Biochemist: The target is bacterial cyclic pyranopterin monophosphate synthase, an enzyme of molybdenum cofactor biosynthesis. Its sequence: MSKLTHLDDHGRAKMVDVSPKPDTTRTAIARGEVWMKKETLGLIRAGQIKKGDVLTVAQIAGITASKRTSDLIPLCHPLPLSKVDIDLVLDDALPGVVITATVKVTGKTGVEMEALTAVSIAALTVYDMAKAAEKTMRIQNICLLEKHGGTSGDVINQP

The starting design is a helical minibinder of 87 residues: RRKLDPLEEEQGEEFLDALERVLIIYRNRRLLRAVRAFMRKFRAGEAVSDAEIERFVRGFMEMSDTDPDSTLARRMRAILRRILGPE

Here is the predicted structure of the unmutated complex.
């Protein structure tokens, strides 16, 4: 945390805080991809992965990881997330799995790291469950798509 | 419960194991007891009622702050019914 200080009329430091932020609903949306061969994607679609249902297990893993972001990223503090949603879509054109995470909190701090963590761990879970079929998958294009509710305004990116 | 082929048996065991590990992380004793009961019934070839499955899924969605009408809720219901539901 960077604090700006100004001096009062007597030369004493006066902390100019980054003004107290109001509690707002803050939303972050992140996206990532697991690129894979069409054959591997076909196995996922057909339910032929021995470790089970890839999309469901990856959803659970990503949701869980978002709530544990502070355990993994040392300078992130725990946040009481109000909503976590993850969507995984099989994309024949990529080819691969496209992962989108939406995270919400009511508070003073944004949730972009929680959304990024959710995508990252969901992607790792897809990789882990399918790696017997393909060792050359790529986790790629992990990025923040949107951020809303912060004092610095909204952010909307292209993947 | 439904007869499962060897792949389905392995996938079912892995899914229930994943749920147990996650519920330990959440420290949710009620849901953890439920999934352990599901694991015992799965191994014994016994069915779990639709009402028990629904109660578990609802509890999981509440615990995880996830929409009860989400794709996760639908998928979890479908998986549990397939591996634990009556014939």
């Amino acid at each position: 945390m960077s604090k700006l200080t100004h001096l009062d009329d007597h030369g004493r430091a006066k902390m100019v805080d980054v003004s107290p932020k109001p509690d707002t609903t803050r939303t972050a949306i992140a996206r990532g991809e697991v690129w894979m061969k069409k054959e591997t994607l076909g196995l996922i679609r057909a339910g032929q992965i021995k470790k089970g249902d890839v999309l469901t297990v990856a959803q659970i893993a990503g949701i869980t990881a978002s709530k544990r972001t502070s355990d993994l990223i040392p300078l992130c503090h725990p946040l009481p997330l109000s909503k976590v949603d993850i969507d995984l879509v099989l994309d024949d054109a990529l080819p691969g799995v496209v992962i989108t995470a939406t995270v919400k909190v009511t508070g003073k701090t944004g949730v972009e790291m929680e959304a990024l963590t959710a995508v990252s761990i969901a992607a790792l879970t897809v990789y882990d469950m399918a790696k017997a079929a393909e060792k050359t998958m790529r986790i790629q294009n992990i990025c923040l798509l949107e951020k809303h509710g912060g004092t610095s305004g909204d952010v909307i990116n292209q993947p | 419960r439904r007869k499962l082929d060897p792949l389905e048996e392995e996938q079912g065991e892995e899914f229930l194991d994943a749920l147990e590990r996650v519920l330990i992380i959440y420290r949710n004793r009620r849901l953890l007891r439920a999934v352990r009961a599901f694991m015992r019934k799965f191994r014994a070839g016994e069915a779990v009622s639709d009402a028990e499955i629904e109660r578990f899924v609802r509890g999981f969605m509440e615990m995880s702050d996830t929409d009860p009408d989400s794709t996760l809720a639908r998928r979890m219901r479908a998986i549990l019914r397939r591996i634990l539901g009556p014939e």

Where on the target does it sit?

Structural biologist: Along a helix running from Leu55 to Arg68, the loop before it from Gly47 to Asp53, and a neighboring strand from Ser82 to Leu88. Every structure and every conclusion about binding here is computed, not measured.

Biochemist: Each round edits the template, the best binder so far. Does D65Y reduce its predicted affinity?

Structural biologist: Yes, it reduces it. The binder's Asp65, in the loop after its third helix, forms a salt bridge with the target's Lys67. Tyrosine keeps the backbone hydrogen bond to the target's Val84 but loses that bridge. New hydrogen bonds from the binder's Ser64 and Thr66 apparently don't compensate, and Asp65 stays.

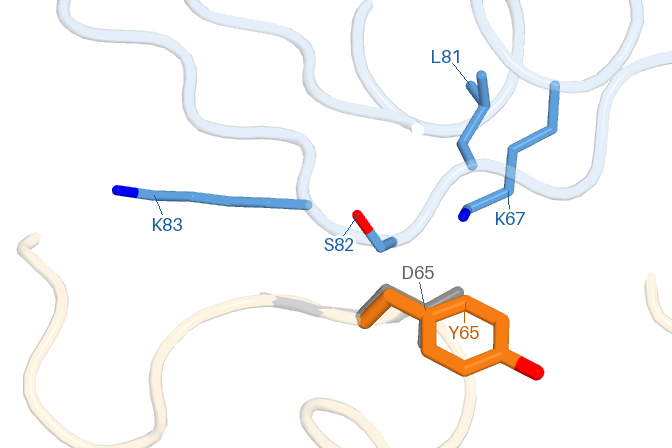
D65Y near the target's Lys67, Leu81, Ser82 and Lys83, with the old side chain gray, the new one orange and target residues blue. In every panel, a dashed line is a polar contact in that particular model; the text follows the consensus of the predictions, so the two can differ.

Biochemist: Does the M61L variant retain, exceed or fall short of the template's modelled binding?

Structural biologist: It exceeds it, so Leu61 enters the template. Neither methionine nor leucine at this position in the third helix holds a lasting contact with the target. The one new contact puts the binder's Asp67 near the target's Asp85, a pairing of like charges, so the contacts don't explain the gain.

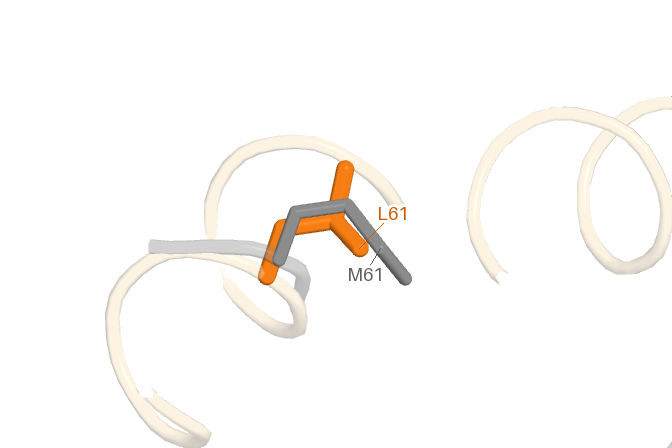
M61L, with no target residue close enough to draw.

Biochemist: Would S64L be worth keeping?

Structural biologist: No, predicted binding declines sharply. Ser64, at the end of the binder's third helix, hydrogen-bonds through its backbone to the target's Lys67, while leucine makes no stable contact. The binder's Leu7, Ile25 and Tyr26 also lose touch with the target's Lys50, Arg68 and Thr64, respectively. Such scattered losses suggest that the larger side chain shifts how the binder sits.

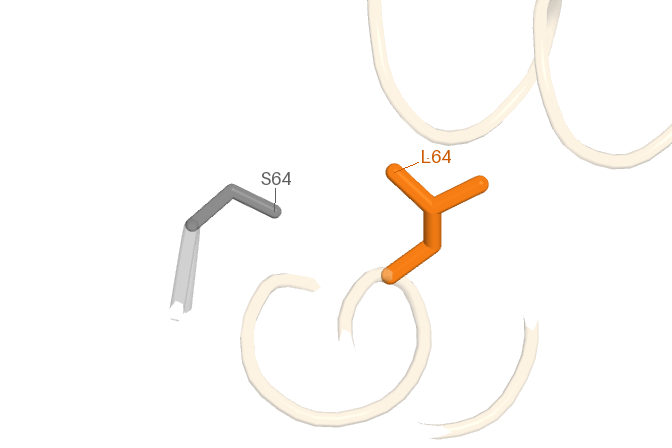
S64L, with the old binder laid onto the new pose and no target residue close enough to draw.

Biochemist: In which direction does E10R push computed binding?

Structural biologist: Nowhere; it stays about level, and the template keeps Glu10. This residue in the binder's first helix rests against the target's Lys50. Arginine does too, though it brings positive charges together. Since reversing the charge matters so little, this contact probably contributes little.

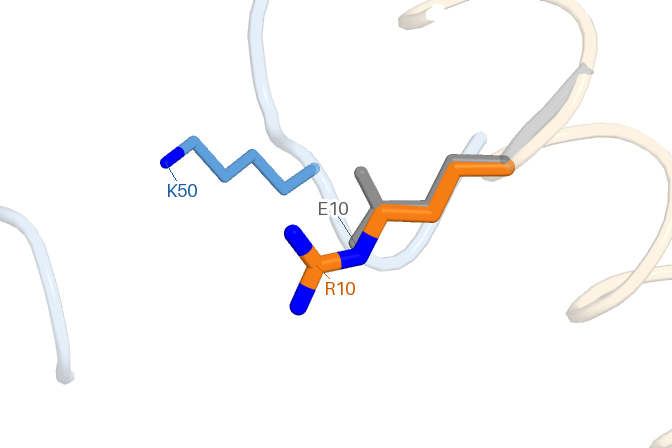
E10R beside the target's Lys50.

Biochemist: True or false: with L19K, the binder is no longer expected to bind as well as the template.

Structural biologist: True, and by a wide margin. Leu19, in the first helix, only grazes the target's Ile60, yet with lysine the binder has no reliable placement on the target. A charge may be costly in these hydrophobic surroundings, whether at the interface or within the binder's own fold.

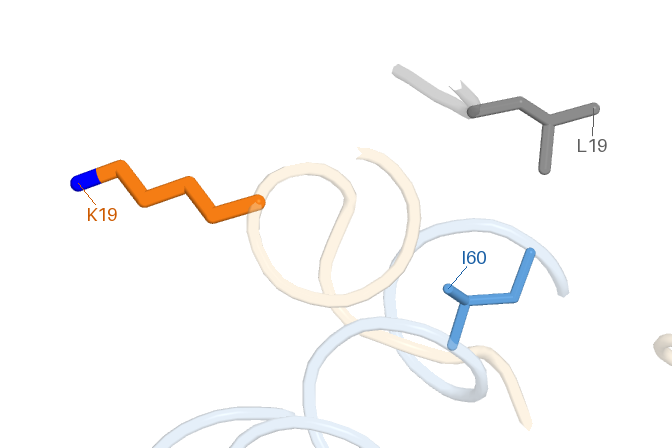
L19K near the target's Ile60, with the variant laid onto the earlier design's pose.

Biochemist: Does R75I lower the predicted affinity?

Structural biologist: Yes, greatly. Arg75, in the binder's fourth helix, lies against the target's Leu55 and Thr56 and hydrogen-bonds to Gln59. With isoleucine, no convincing complex emerges. Arginine offers a long aliphatic stem and a polar tip, and a short, branched hydrocarbon presumably cannot do both jobs.

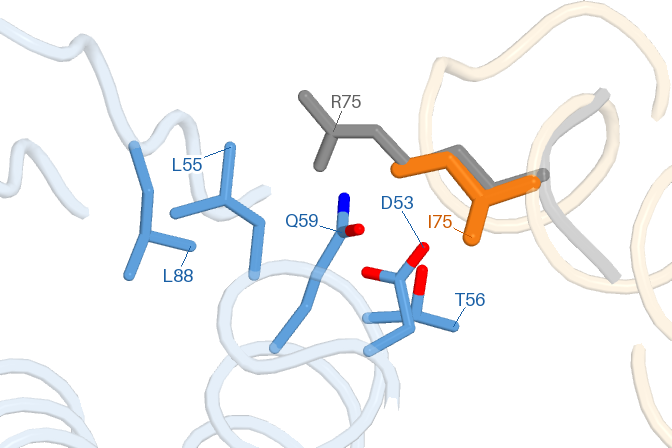
R75I among the target's Leu55, Thr56 and Gln59, with the variant laid onto the earlier design's pose.

Biochemist: How does L72F together with R75Q compare with the template?

Structural biologist: Its modelled binding falls far short. Leu72, also in the fourth helix, touches the target's Gln59 and Ile60, and phenylalanine extends that to Thr56 and Ile63. But Gln75 merely brushes Thr56, and the hydrogen bonds to Gln59 from the binder's Arg75 and Thr71 are both gone. Losing arginine is a plausible cause, given the previous round, though the pair doesn't separate the edits.

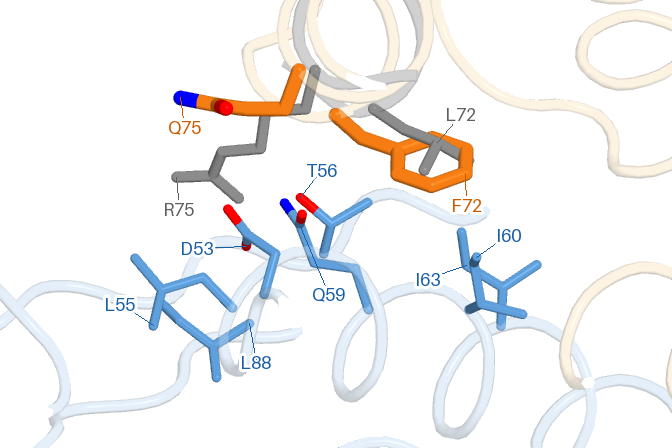
L72F and R75Q near the target's Thr56, Gln59, Ile60 and Ile63.

Biochemist: If Q11L and F15E were adopted together, would they be worth keeping?

Structural biologist: No, expected binding drops steeply. In the binder's first helix, Gln11 hydrogen-bonds to the backbone of the target's Gly47 and Ile49, while Phe15 covers Thr56, Val57 and Ile60. The variant finds no dependable position. Leucine's side chain cannot make those hydrogen bonds, and glutamate brings charge to a largely nonpolar patch, so either could be responsible.

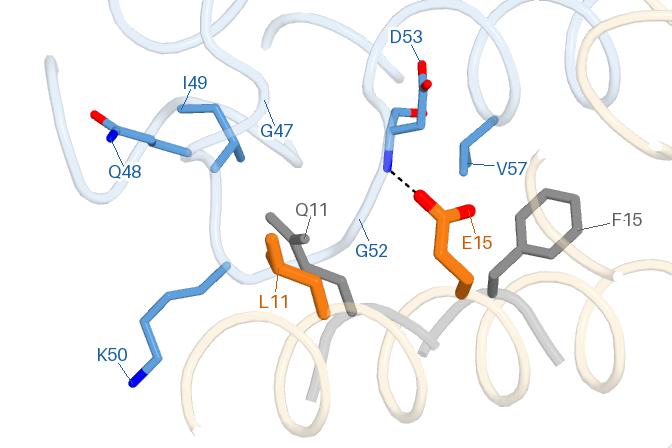
Q11L and F15E by the target's Gly47 to Asp53 loop and Val57.

Biochemist: Which way does S64N move predicted binding?

Structural biologist: Downward, though less than leucine does. Asn64 touches the target's Ile63 but gives up serine's backbone hydrogen bond to Lys67, and the binder's Asp65 loses its backbone pairing with the target's Val84. With both larger residues faring worse, I infer that a small one here helps the adjoining loop sit against the target.

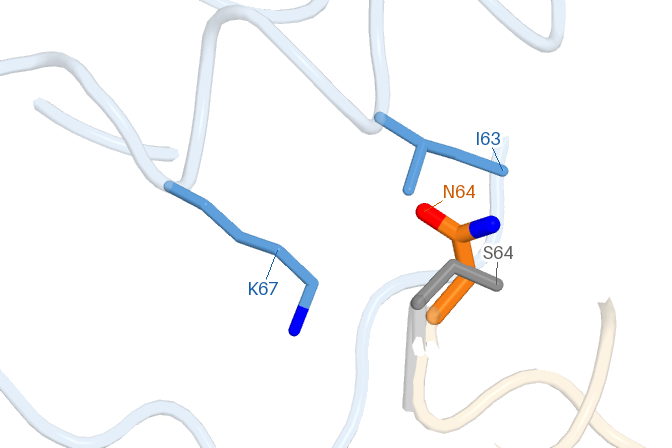
S64N beside the target's Ile63 and Lys67.

Biochemist: True or false: with F15Y and L72M, the binder's modelled binding no longer matches the template's.

Structural biologist: True, it is far weaker. Phe15 and Leu72 meet the target's helix around Thr56 to Ile60, and with tyrosine and methionine the binder's position becomes uncertain. An added hydroxyl or a more flexible chain may suit that surface poorly, but neither edit is tested alone.

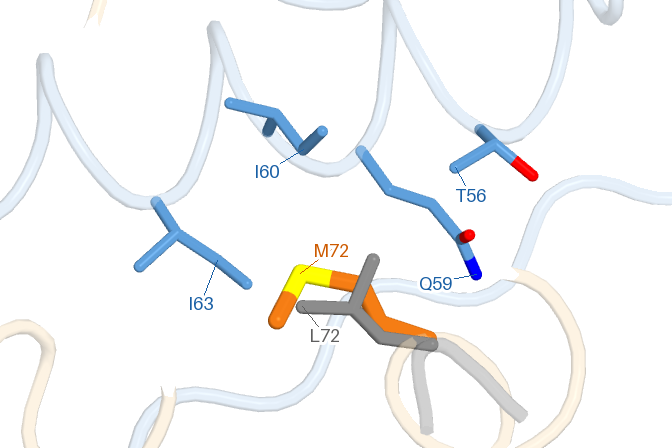
L72M near the target's Thr56, Gln59, Ile60 and Ile63.

Biochemist: Does L19I reduce the computed affinity?

Structural biologist: No, it leaves it about as is, so Leu19 stays. Isoleucine skims the target's Ile60 just as leucine does. Set beside the lysine result, this suggests that the position needs hydrophobic character more than one exact shape.

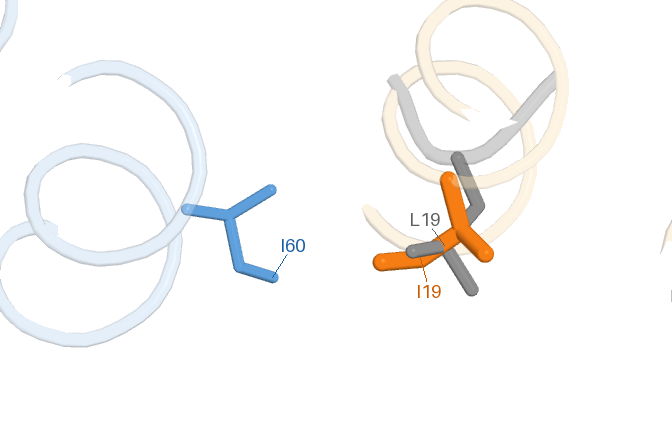
L19I beside the target's Ile60.

Biochemist: Does Q11L with L19Y retain, exceed or fall short of the template's predicted binding?

Structural biologist: It falls well short, with no trustworthy arrangement of the two proteins. Leu11 again removes the side chain that bonds to the target's loop backbone, and Tyr19 puts a bulky ring where leucine lightly meets the target's Ile60. Both pairs containing Q11L fare badly, which casts suspicion on it without isolating it.

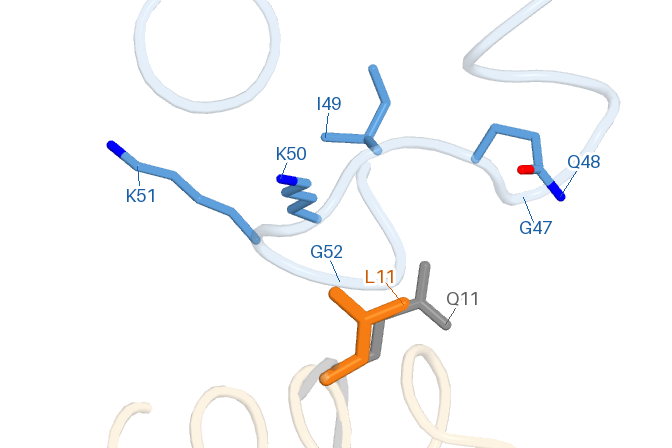
Q11L by the target's Gly47 to Gly52, with the variant laid onto the earlier design's pose.

Biochemist: Would V22F be worth adopting?

Structural biologist: No, modelled binding declines. Val22, in the first helix, sits against the target's Ile60. Phenylalanine reaches Ala61 and Thr64 as well, and the binder's Tyr26 gains a hydrogen bond to Thr64, but its Phe15 loses contact with Ile60. The ring may crowd an already well-fitted patch.

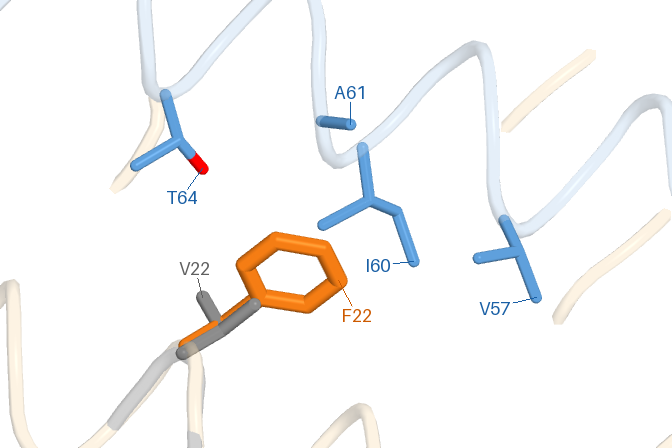
V22F among the target's Val57, Ile60, Ala61 and Thr64.

Biochemist: In which direction do E10D and L72R together push expected binding?

Structural biologist: Steeply downward, and the binder has no credible placement. Asp10 shortens the side chain beside the target's Lys50, while Arg72 puts a charge where leucine meets Gln59 and Ile60. Position 10 tolerates even a charge reversal, so I suspect Arg72, although that remains an inference.

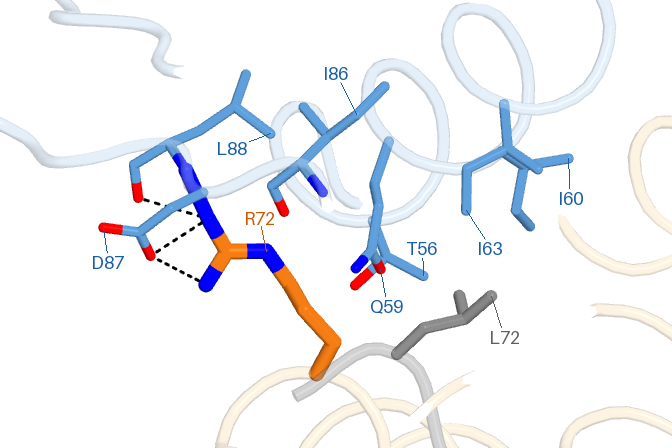
L72R near the target's Gln59, Ile60, Ile63 and Ile86 to Leu88.

Biochemist: True or false: with A18M and D65S, the binder is predicted to bind less well than the template.

Structural biologist: False; it is predicted to bind better, and both edits join the template. Ala18, in the first helix, has no persistent target contact, whereas methionine reaches the hydrophobic Val57 and Ile60. Ser65 trades aspartate's salt bridge for a hydrogen bond to the target's Lys67, adds one to the backbone of Leu81, touches Lys83 and keeps the Val84 pairing. The binder's Thr66 also bonds to Val84, while its Glu14 leaves the target's Lys51. Either edit or both may supply the gain. Serine, unlike tyrosine, preserves a polar link to Lys67, which may matter more than the charge.

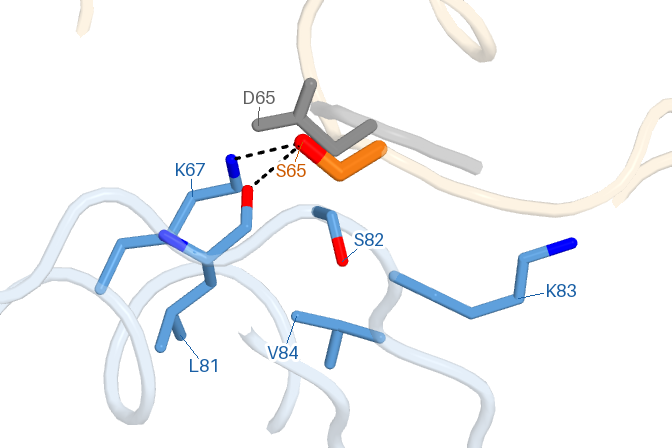
D65S beside the target's Lys67 and Leu81 to Val84.

Biochemist: Does V35I reduce the predicted affinity?

Structural biologist: No, it is essentially unchanged, and Val35 stays. This position is in the binder's second helix, where neither valine nor isoleucine makes sustained contact with the target, so a similar hydrophobic residue probably alters little.

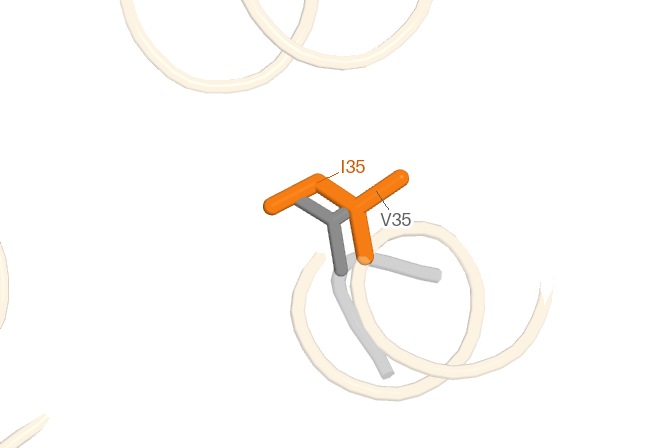
V35I, with no target residue close enough to draw.

Biochemist: Which design is best overall?

Structural biologist: The one carrying M61L, A18M and D65S, with a confidently modelled interface and far better predicted binding than the start. Its sequence: RRKLDPLEEEQGEEFLDMLERVLIIYRNRRLLRAVRAFMRKFRAGEAVSDAEIERFVRGFLEMSSTDPDSTLARRMRAILRRILGPE

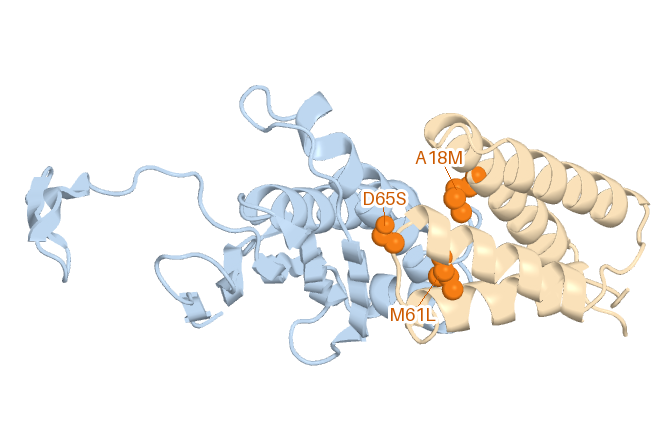
The final complex, with the target pale blue, the binder pale orange and side chains that differ from the start as orange spheres.

Biochemist: So what does this target want from a binder?

Structural biologist: The predictions favor a close hydrophobic fit around the target's Val57 and Ile60, supplied by the binder's Phe15, Met18, Val22, Phe60 and Leu72, with leucine or isoleucine at 19. Polar contacts flank that patch. The binder's Gln11 bonds to the target's loop backbone, and its Arg75, with Thr71, holds the target's Gln59. Small residues, Ser64 and Ser65, appear to suit the approach to the target's Lys67 and the strand at Val84. Leu61 is favored for reasons the contacts don't reveal, while positions 10 and 35 tolerate the single swaps tried.

The predictions argue against lysine at 19, an aromatic ring at 22 or 65, larger residues at 64, and replacing Arg75. Changes at 11, 15 and 72 also look risky, though that evidence comes only from paired edits.